Nanobody design against Streptomyces DNA recombination-mediator protein A

The surface that this nanobody covers on Streptomyces DNA recombination-mediator protein A is mostly helical, with a short stretch of loop. It combines hydrophobic side chains with acidic and basic ones.

Target sequence, possibly one domain of the protein: MRQVAITGTRSTGHRSLDAYGDLFMTYLGPFADDAHFFIGGASGIDSMALLWLAGNTAAELTVVVPGTVDQQPADARQAIARARDRIKQVVELKATELGTPAYHARNRWMVDHASMTIGFPHAIEPSTGTWQTLDYTAEQRKPRLIVPV

Starting nanobody: QVQLQESGGGLVQAGGSLRLSCAASERTLRGYVIGWFRQGPGKEREFAAAITWTRGKTYYADSVKGRFTISRDNDKNTVYLQMNSLKPDDTAVYYCAAFRGLFLEEVSDENEYKYWGQGTQVTVSS

Computed backbone of the complex, before any changes:
């Protein structure tokens, strides 16, 4: 079973939901029958990928948050709740402050538990957290697939 | 672009059974949710049952749970609604409906459904 970290932009309003569904079918679908995905509990790609994987695949799913689920944005909490019966584990890292170091630690945790990363950075706008995850994946000598959106 | 055709409606005595079919024209229903809605005399249309095509997960309104069973036949692109222990209150026009369920949408919300069949009448006599 392949262990796959997912990362991506929080800014997703520039494409339709159908476009994201097609991207996930193309780039997540080929792995899903024999994969465990690690997904952040953020807005944007994290939430949409969680919902898509939960509804359209039999993949194993772990959600990883830097603090607690209750500290996530409302839309991300709603996505986790909708997918609850498909989530194998929710990992709450219990950071005392939710700043950049906590989110970077969450990202490193996911990459450390994965054998590869699939990233969906914003094609135009900066996606600093997404690129921190992708850069760390390369530093760990793990393969990565980069799908700009 | 999905065309849906219901069949199997008719008259049945209370306590009886009936199986509705919904045939879809699409080459593949991957990613689709197929649902049944019904509208009784003088009532608003209401959700009865749904199935997700890819995973086969089923959903039922409380009023039909335990009596109705939704299923699918992948080879025929067809969804079935087996209706047992029918009551006069089950008398309605039954509509098959579909939408592309990409992100765990609420399957009982008729506003999610983009494609609709013409309906088939089910009449349950006392």
């Amino acid at each position: 079973m392949r262990q796959v970290a997912i990362t991506g932009t929080r800014s997703t309003g520039h494409r339709s939901l159908d476009a994201y569904g097609d991207l996930f079918m193309t780039y997540l679908g080929p792995f899903a029958d024999d994969a465990h995905f690690f997904i952040g509990g953020a807005s944007g790609i994290d939430s949409m990928a969680l919902l898509w994987l939960a509804g359209n695949t039999a993949a194993e799913l772990t959600v990883v948050v830097p603090g607690t689920v209750d500290q996530q944005p409302a839309d991300a909490r709603q996505a986790i709740a909708r997918a609850r019966d498909r989530i194998k584990q929710v990992v709450e890292l219990k950071a005392t402050e939710l700043g950049t170091p906590a989110y970077h630690a969450r990202n490193r945790w996911m990459v450390d538990h994965a054998s590869m990363t699939i990233g969906f950075p914003h094609a135009i706008e900066p996606s600093t957290g997404t690129w921190q995850t992708l850069d760390y994946t390369a530093e760990q000598r793990k393969p990565r697939l980069i799908v700009p959106v | 672009q999905v065309q849906l055709q219901e069949s199997g409606g008719g008259l049945v005595q209370a306590g009886g059974s009936l199986r509705l079919s919904c045939a879809a024209s699409e080459r593949t229903l991957r990613g689709y949710v197929i649902g049944w809605f019904r509208q009784g005399p003088g009532k608003e249309r209401e959700f009865a049952a749904a199935i997700t095509w890819t995973r086969g997960k089923t959903y039922y309104a409380d009023s039909v749970k335990g009596r109705f069973t939704i299923s699918r036949d992948n080879d025929k692109n067809t969804v079935y609604l087996q209706m047992n222990s029918l009551k006069p209150d089950d008398t309605a026009v039954y509509y098959c409906a579909a939408f592309r369920g990409l992100f765990l949408e609420e399957v009982s919300d008729e506003n999610e459904y983009k494609y609709w069949g013409q309906g088939t009448q089910v009449t349950v006599s006392s």

Residues are numbered sequentially along each chain, without an antibody numbering scheme. All structures here are modelled, and every verdict on binding is a prediction drawn from them rather than a measurement.

At the start, the binder's CDR3 loop supplies most contacts through Arg100, Leu102, Phe103 and Leu104, while Arg55 in CDR2 touches target Ala58. Each variant is made from, and compared with, the template, meaning the best design so far. Substitutions always refer to the binder.

What happens when R100K and L102Y are made together in CDR3?

Prediction: The variant comes out ahead and becomes the template. Lys100 keeps arginine's salt bridge to target Asp22. Leu102 touched target Asp18 and made a backbone hydrogen bond to Asn56; Tyr102 does both, adds contact with Gly21, Asp22, Met25 and Trp52, and hydrogen-bonds to Asp22. Binder Phe103 also reaches target Gly21. A broad ring with a polar tip plausibly suits this mixed surface, though the pair does not separate the two effects.

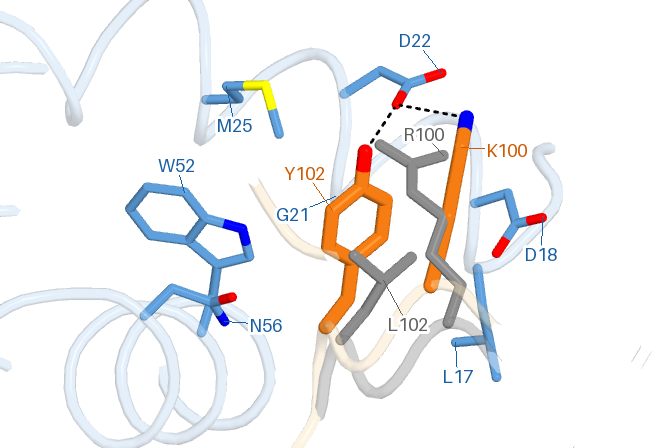
R100K and L102Y near target Asp18, Asp22, Met25 and Trp52, with old side chains gray, new ones orange and target residues blue. Only one of the repeated predictions is pictured each time, with dashes for its possible hydrogen bonds; some don't hold up in repeat predictions, and the text doesn't count them.

How does the pairing of Y102S and F103Y fare?

Prediction: It ranks far lower, and the model cannot place the binder reliably. Serine removes the ring at 102, while tyrosine adds a hydroxyl to a ring that sat among target Leu17, Phe24, Met48, Leu51 and Trp52. Either substitution, or both, could be responsible.

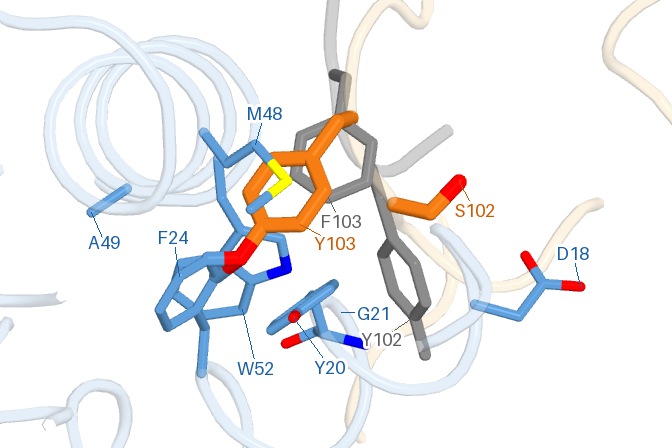
Y102S and F103Y near target Asp18, Phe24, Met48 and Trp52.

What does L104F do to predicted binding?

Prediction: Binding is sharply reduced, with no trustworthy pose. Binder Leu104 nestles against target Leu51, Ala54, Gly55, Arg82 and Ala83, and its backbone hydrogen-bonds to Arg82. Phenylalanine is also hydrophobic, so its larger, rigid shape is the likely difficulty.

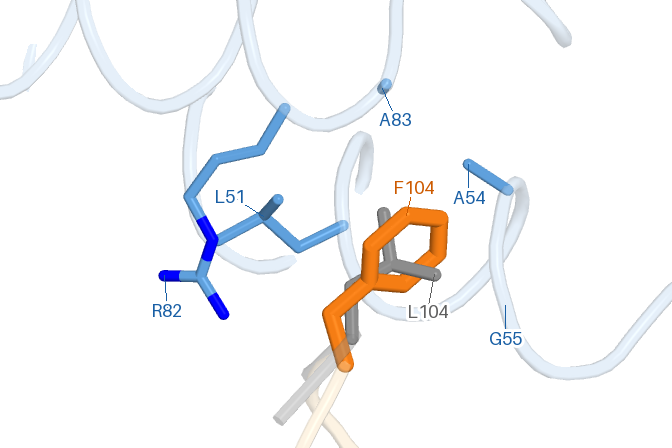
L104F beside target Leu51, Ala54, Arg82 and Ala83.

In CDR2, what is the effect of R55Y?

Prediction: The variant underperforms in silico. In this template, binder Arg55 touches target Asn56 and Thr57 and hydrogen-bonds to the Thr57 backbone, although it lies near the like-charged Arg86. Tyr55 rests on Thr57 and Ala58 without that bond. Removing a possible repulsion apparently does not compensate.

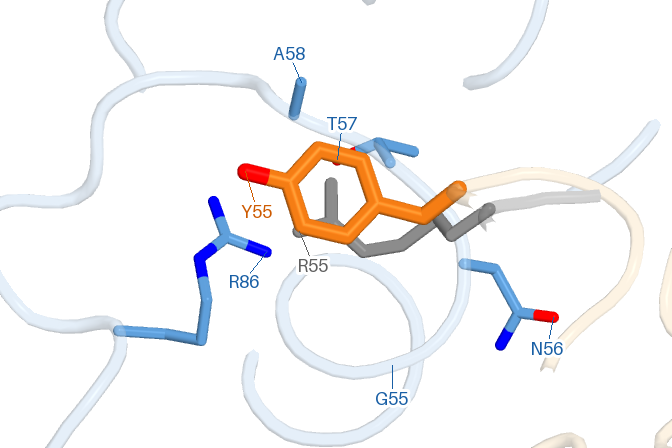
R55Y beside target Asn56, Thr57, Ala58 and Arg86.

What if Y102L restores the starting residue at 102?

Prediction: It comes out behind. Leucine retains only the contact with target Asp18 and the backbone bond to Asn56, and binder Phe103 loses touch with target Gly21. Because Lys100 stays in place, this isolates a benefit from Tyr102, probably its wider coverage and its hydrogen bond to target Asp22.

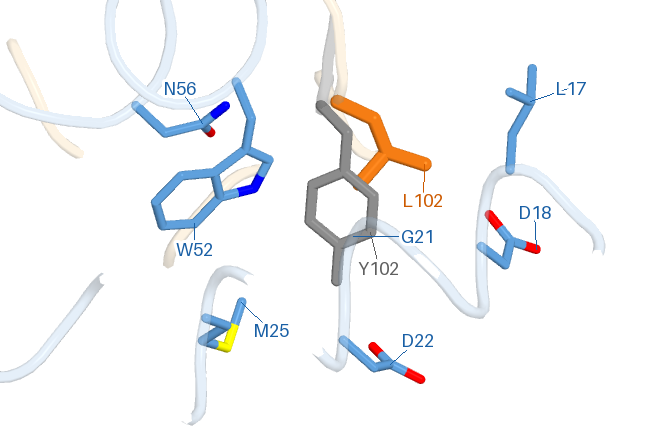
Y102L beside target Asp18, Gly21, Asp22, Met25 and Trp52.

How do R30F and G31E, both in CDR1, compare with the template?

Prediction: Together they are predicted to diminish binding greatly. Phe30 touches target Met25, as arginine did. Gly31 only grazed target Met25 and Asn56, whereas Glu31 presses on Met25, and binder Tyr102 loses its own contact there. Crowding or the shift toward negative charge may contribute, but the contacts do not explain so large a drop.

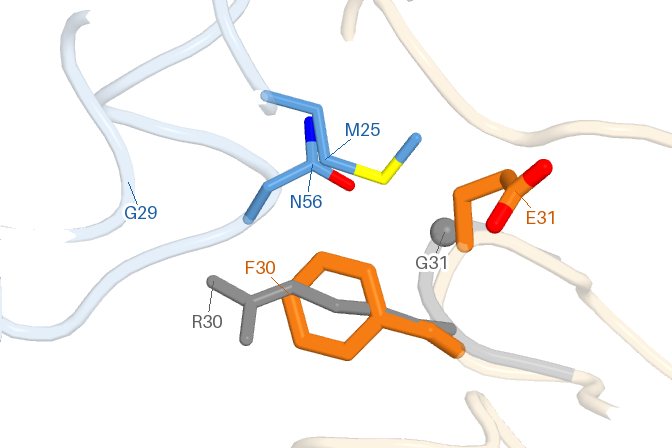
R30F and G31E near target Met25, Gly29 and Asn56.

Where does F103Y rank on its own?

Prediction: It ranks higher and becomes the template. Tyr103 keeps contact with target Leu17, Met48 and Leu51, while losing it with Tyr20, Phe24 and Trp52. It gains hydrogen bonds to the backbone of target Leu17 and Gly21, and its own backbone bonds to Arg82. This hydrophobic pocket seems to offer main-chain partners for a hydroxyl. The result also points to Y102S as the likely liability in the earlier pair.

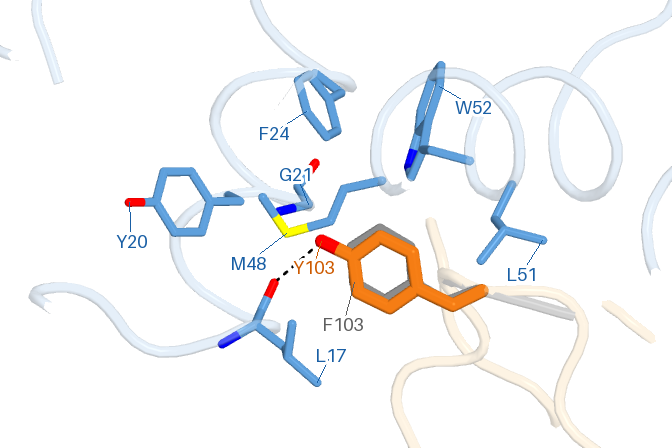
F103Y among target Leu17, Gly21, Phe24, Met48 and Leu51.

What follows from Y102V?

Prediction: The variant falls far behind, with no dependable binding arrangement. Valine is short and branches close to the backbone, so it probably cannot span the target surface from Asp18 to Trp52. It also has no side-chain donor for target Asp22.

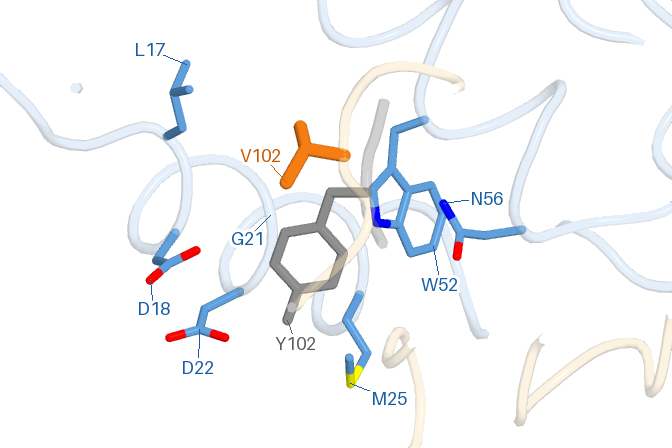
Y102V beside target Asp18, Asp22, Met25 and Trp52.

How does the design respond to K100N with L104T?

Prediction: Predicted binding is greatly reduced, and the binder's placement becomes uncertain. Asparagine removes the charge that paired with target Asp22, while threonine puts a smaller, polar group where leucine met target Leu51 and Ala54. The pair cannot apportion the loss.

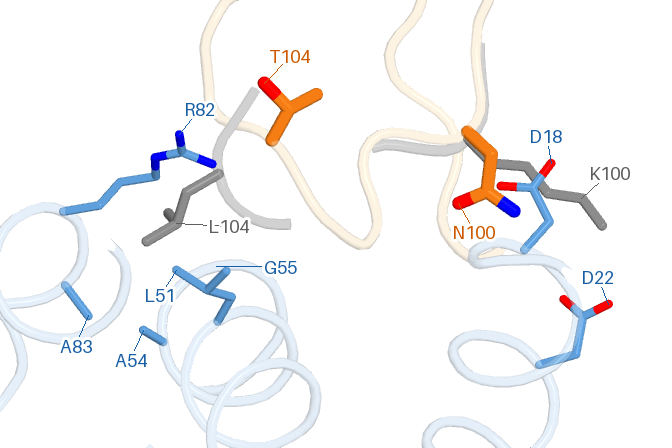
K100N and L104T, laid onto the earlier design's pose, near target Asp22, Leu51, Ala54 and Arg82.

What about T54L in CDR2 combined with Y103W?

Prediction: This combination ranks lower. Thr54 only brushed target Asn56, while Leu54 contacts both Met25 and Asn56. Trp103 lies against much of the target pocket, including Tyr20, Phe24 and Trp52, but lacks tyrosine's bonds to Leu17 and Gly21. Binder Leu104 gains a backbone bond to target Arg82, but Gly101 loses one to target Asn56, and Tyr102 leaves target Asp18. Extra bulk may disturb the loop, though neither substitution is isolated.

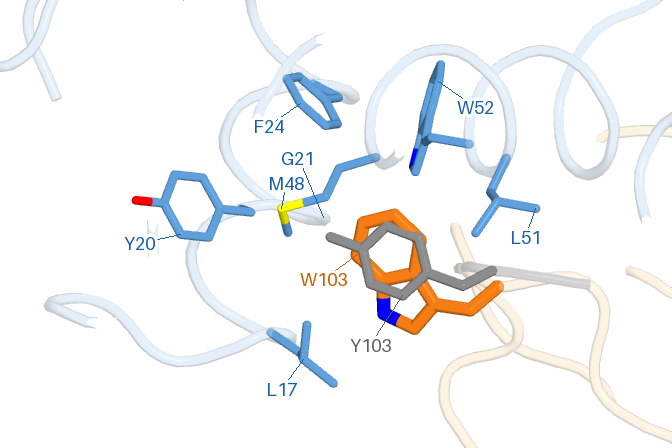
Y103W among target Leu17, Tyr20, Phe24, Met48 and Trp52.

What does K100N do alone?

Prediction: It underperforms badly in silico, leaving no credible pose. Asparagine is shorter than lysine and neutral, so it cannot form the salt bridge to target Asp22. That pairing appears to be an anchor. Since K100N suffices for a large loss, the effect of L104T remains unknown.

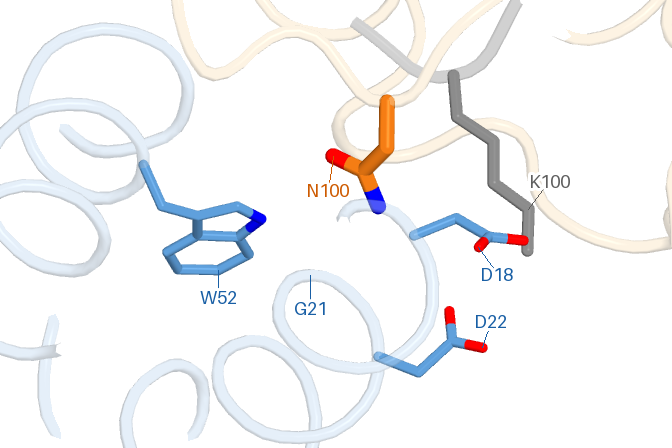
K100N near target Asp18, Gly21, Asp22 and Trp52.

What happens when G101Y adds a side chain within CDR3?

Prediction: Predicted binding is improved, and this variant is the new template. Tyr101 preserves glycine's backbone bond to target Asn56 and adds contact with Gly55, whose lack of a side chain may leave room for a ring. Binder Tyr103 now touches target Phe24, and binder Arg55 touches the like-charged target Arg86. Binder Tyr102 gives up target Met25, Trp52 and its bond to Asn56, so the gain may reflect a resettling of the whole loop.

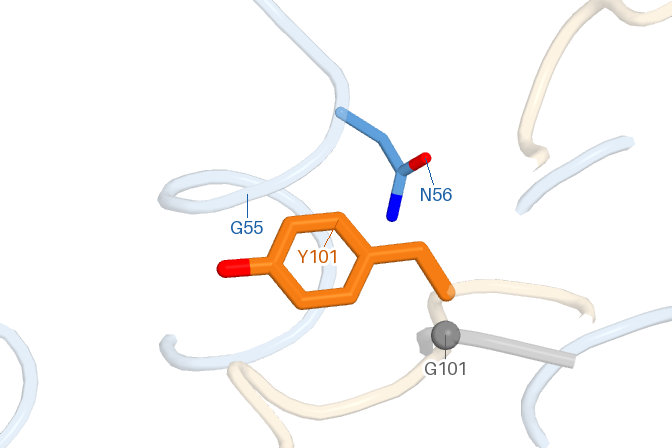
G101Y beside target Gly55 and Asn56.

How does E106D, further along CDR3, affect the ranking?

Prediction: Binding is essentially unchanged, and the template stays. Neither acid makes steady contact with the target, which likely explains why shortening the side chain matters little.

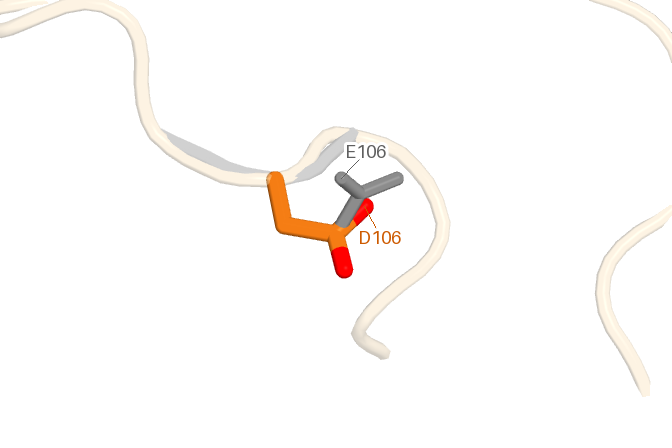
E106D, with no target residue close enough to draw.

With Tyr101 present, what does Y103F do?

Prediction: The variant comes out behind. Phe103 touches target Tyr20 and Trp52 as well as tyrosine's hydrophobic partners, and keeps the backbone bond to Arg82. It loses the bonds to target Leu17 and Gly21, which again suggests that the hydroxyl is worth more than the extra packing.

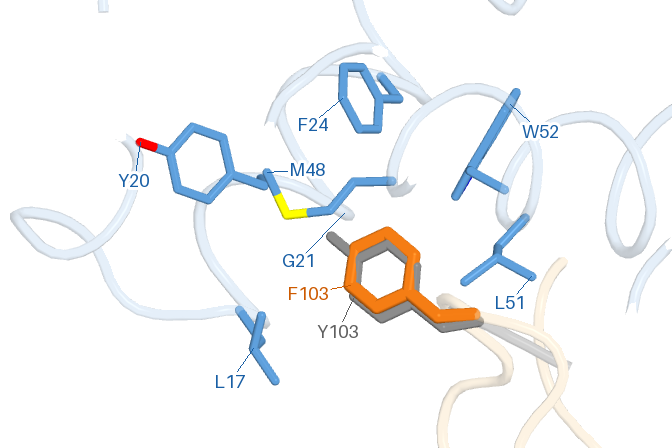
Y103F among target Leu17, Tyr20, Gly21, Phe24 and Trp52.

What is the outcome of F99M in CDR3?

Prediction: It ranks about level and is not carried forward. Neither residue steadily touches the target. Binder Lys100 gains a salt bridge to target Asp18, while binder Tyr102 trades packing against target Asp22 for contact with Met25 and a main-chain bond to Trp52. These shifts bring no clear net benefit.

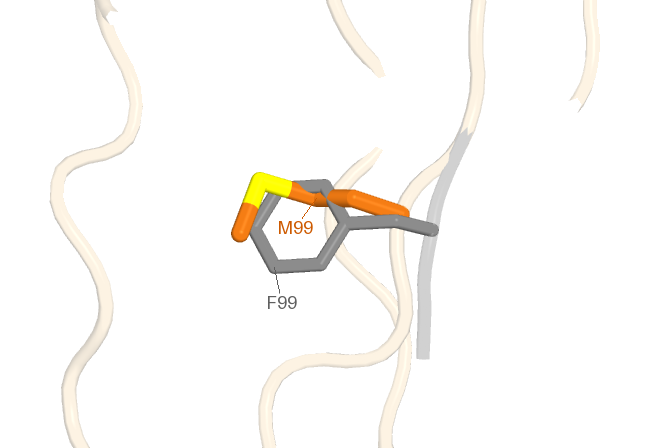
F99M, with no target residue near enough to show.

How does R55Y fare on the current template?

Prediction: It is again predicted to diminish binding. Binder Arg55 bonds to the backbone of target Thr57 and lies against Arg86. Tyr55 instead touches target Asn56, Thr57 and Ala58 and bonds to the Ala58 backbone. Both tyrosine variants lose the Thr57 bond, which may matter, but the contacts do not settle why the replacement bond falls short.

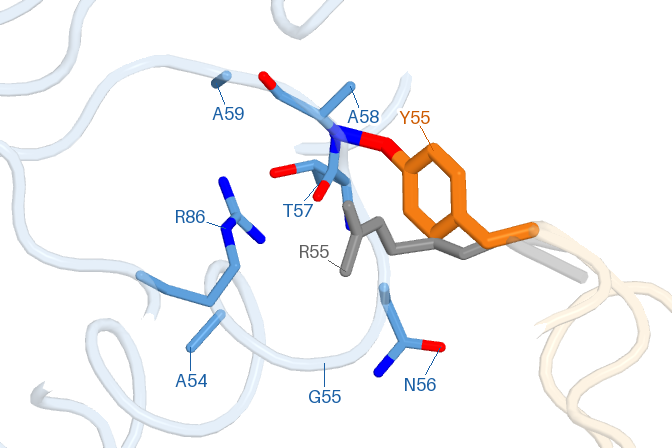
R55Y beside target Asn56, Thr57, Ala58 and Arg86.

The best design overall carries R100K, G101Y, L102Y and F103Y. It ranks far above the start in predicted binding, and its interface is modelled with confidence.

Final nanobody: QVQLQESGGGLVQAGGSLRLSCAASERTLRGYVIGWFRQGPGKEREFAAAITWTRGKTYYADSVKGRFTISRDNDKNTVYLQMNSLKPDDTAVYYCAAFKYYYLEEVSDENEYKYWGQGTQVTVSS

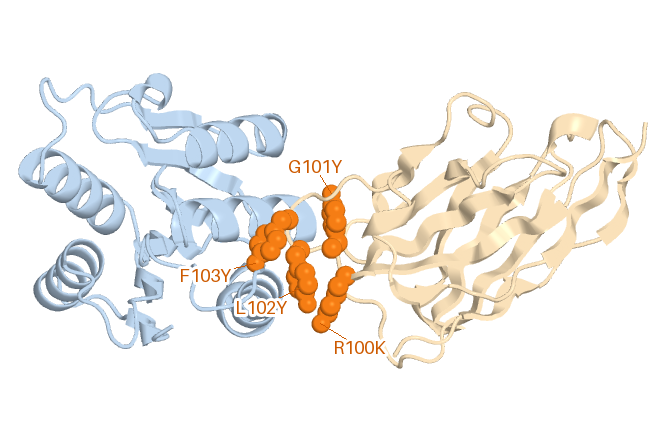
The whole final complex, with the target pale blue, the binder pale orange and side chains that differ from the start as orange spheres.

For this target, the predictions favor an interface carried by binder positions 100 to 104. Position 100 calls for a long, positive side chain to pair with target Asp22. Tyrosine is favored at 101 against target Gly55, at 102 for covering target Asp18 and Gly21 while bonding to Asp22, and at 103 for combining hydrophobic packing with bonds to the target backbone at Leu17 and Gly21. Leucine suits 104, between target Leu51 and Ala83, and arginine is preferred to tyrosine at 55 despite the nearby target Arg86.

The predictions argue against neutral asparagine at 100, smaller side chains at 102, losing the hydroxyl at 103, phenylalanine at 104, and the pairs R30F with G31E and T54L with Y103W. The conservative substitutions at 99 and 106 make little predicted difference.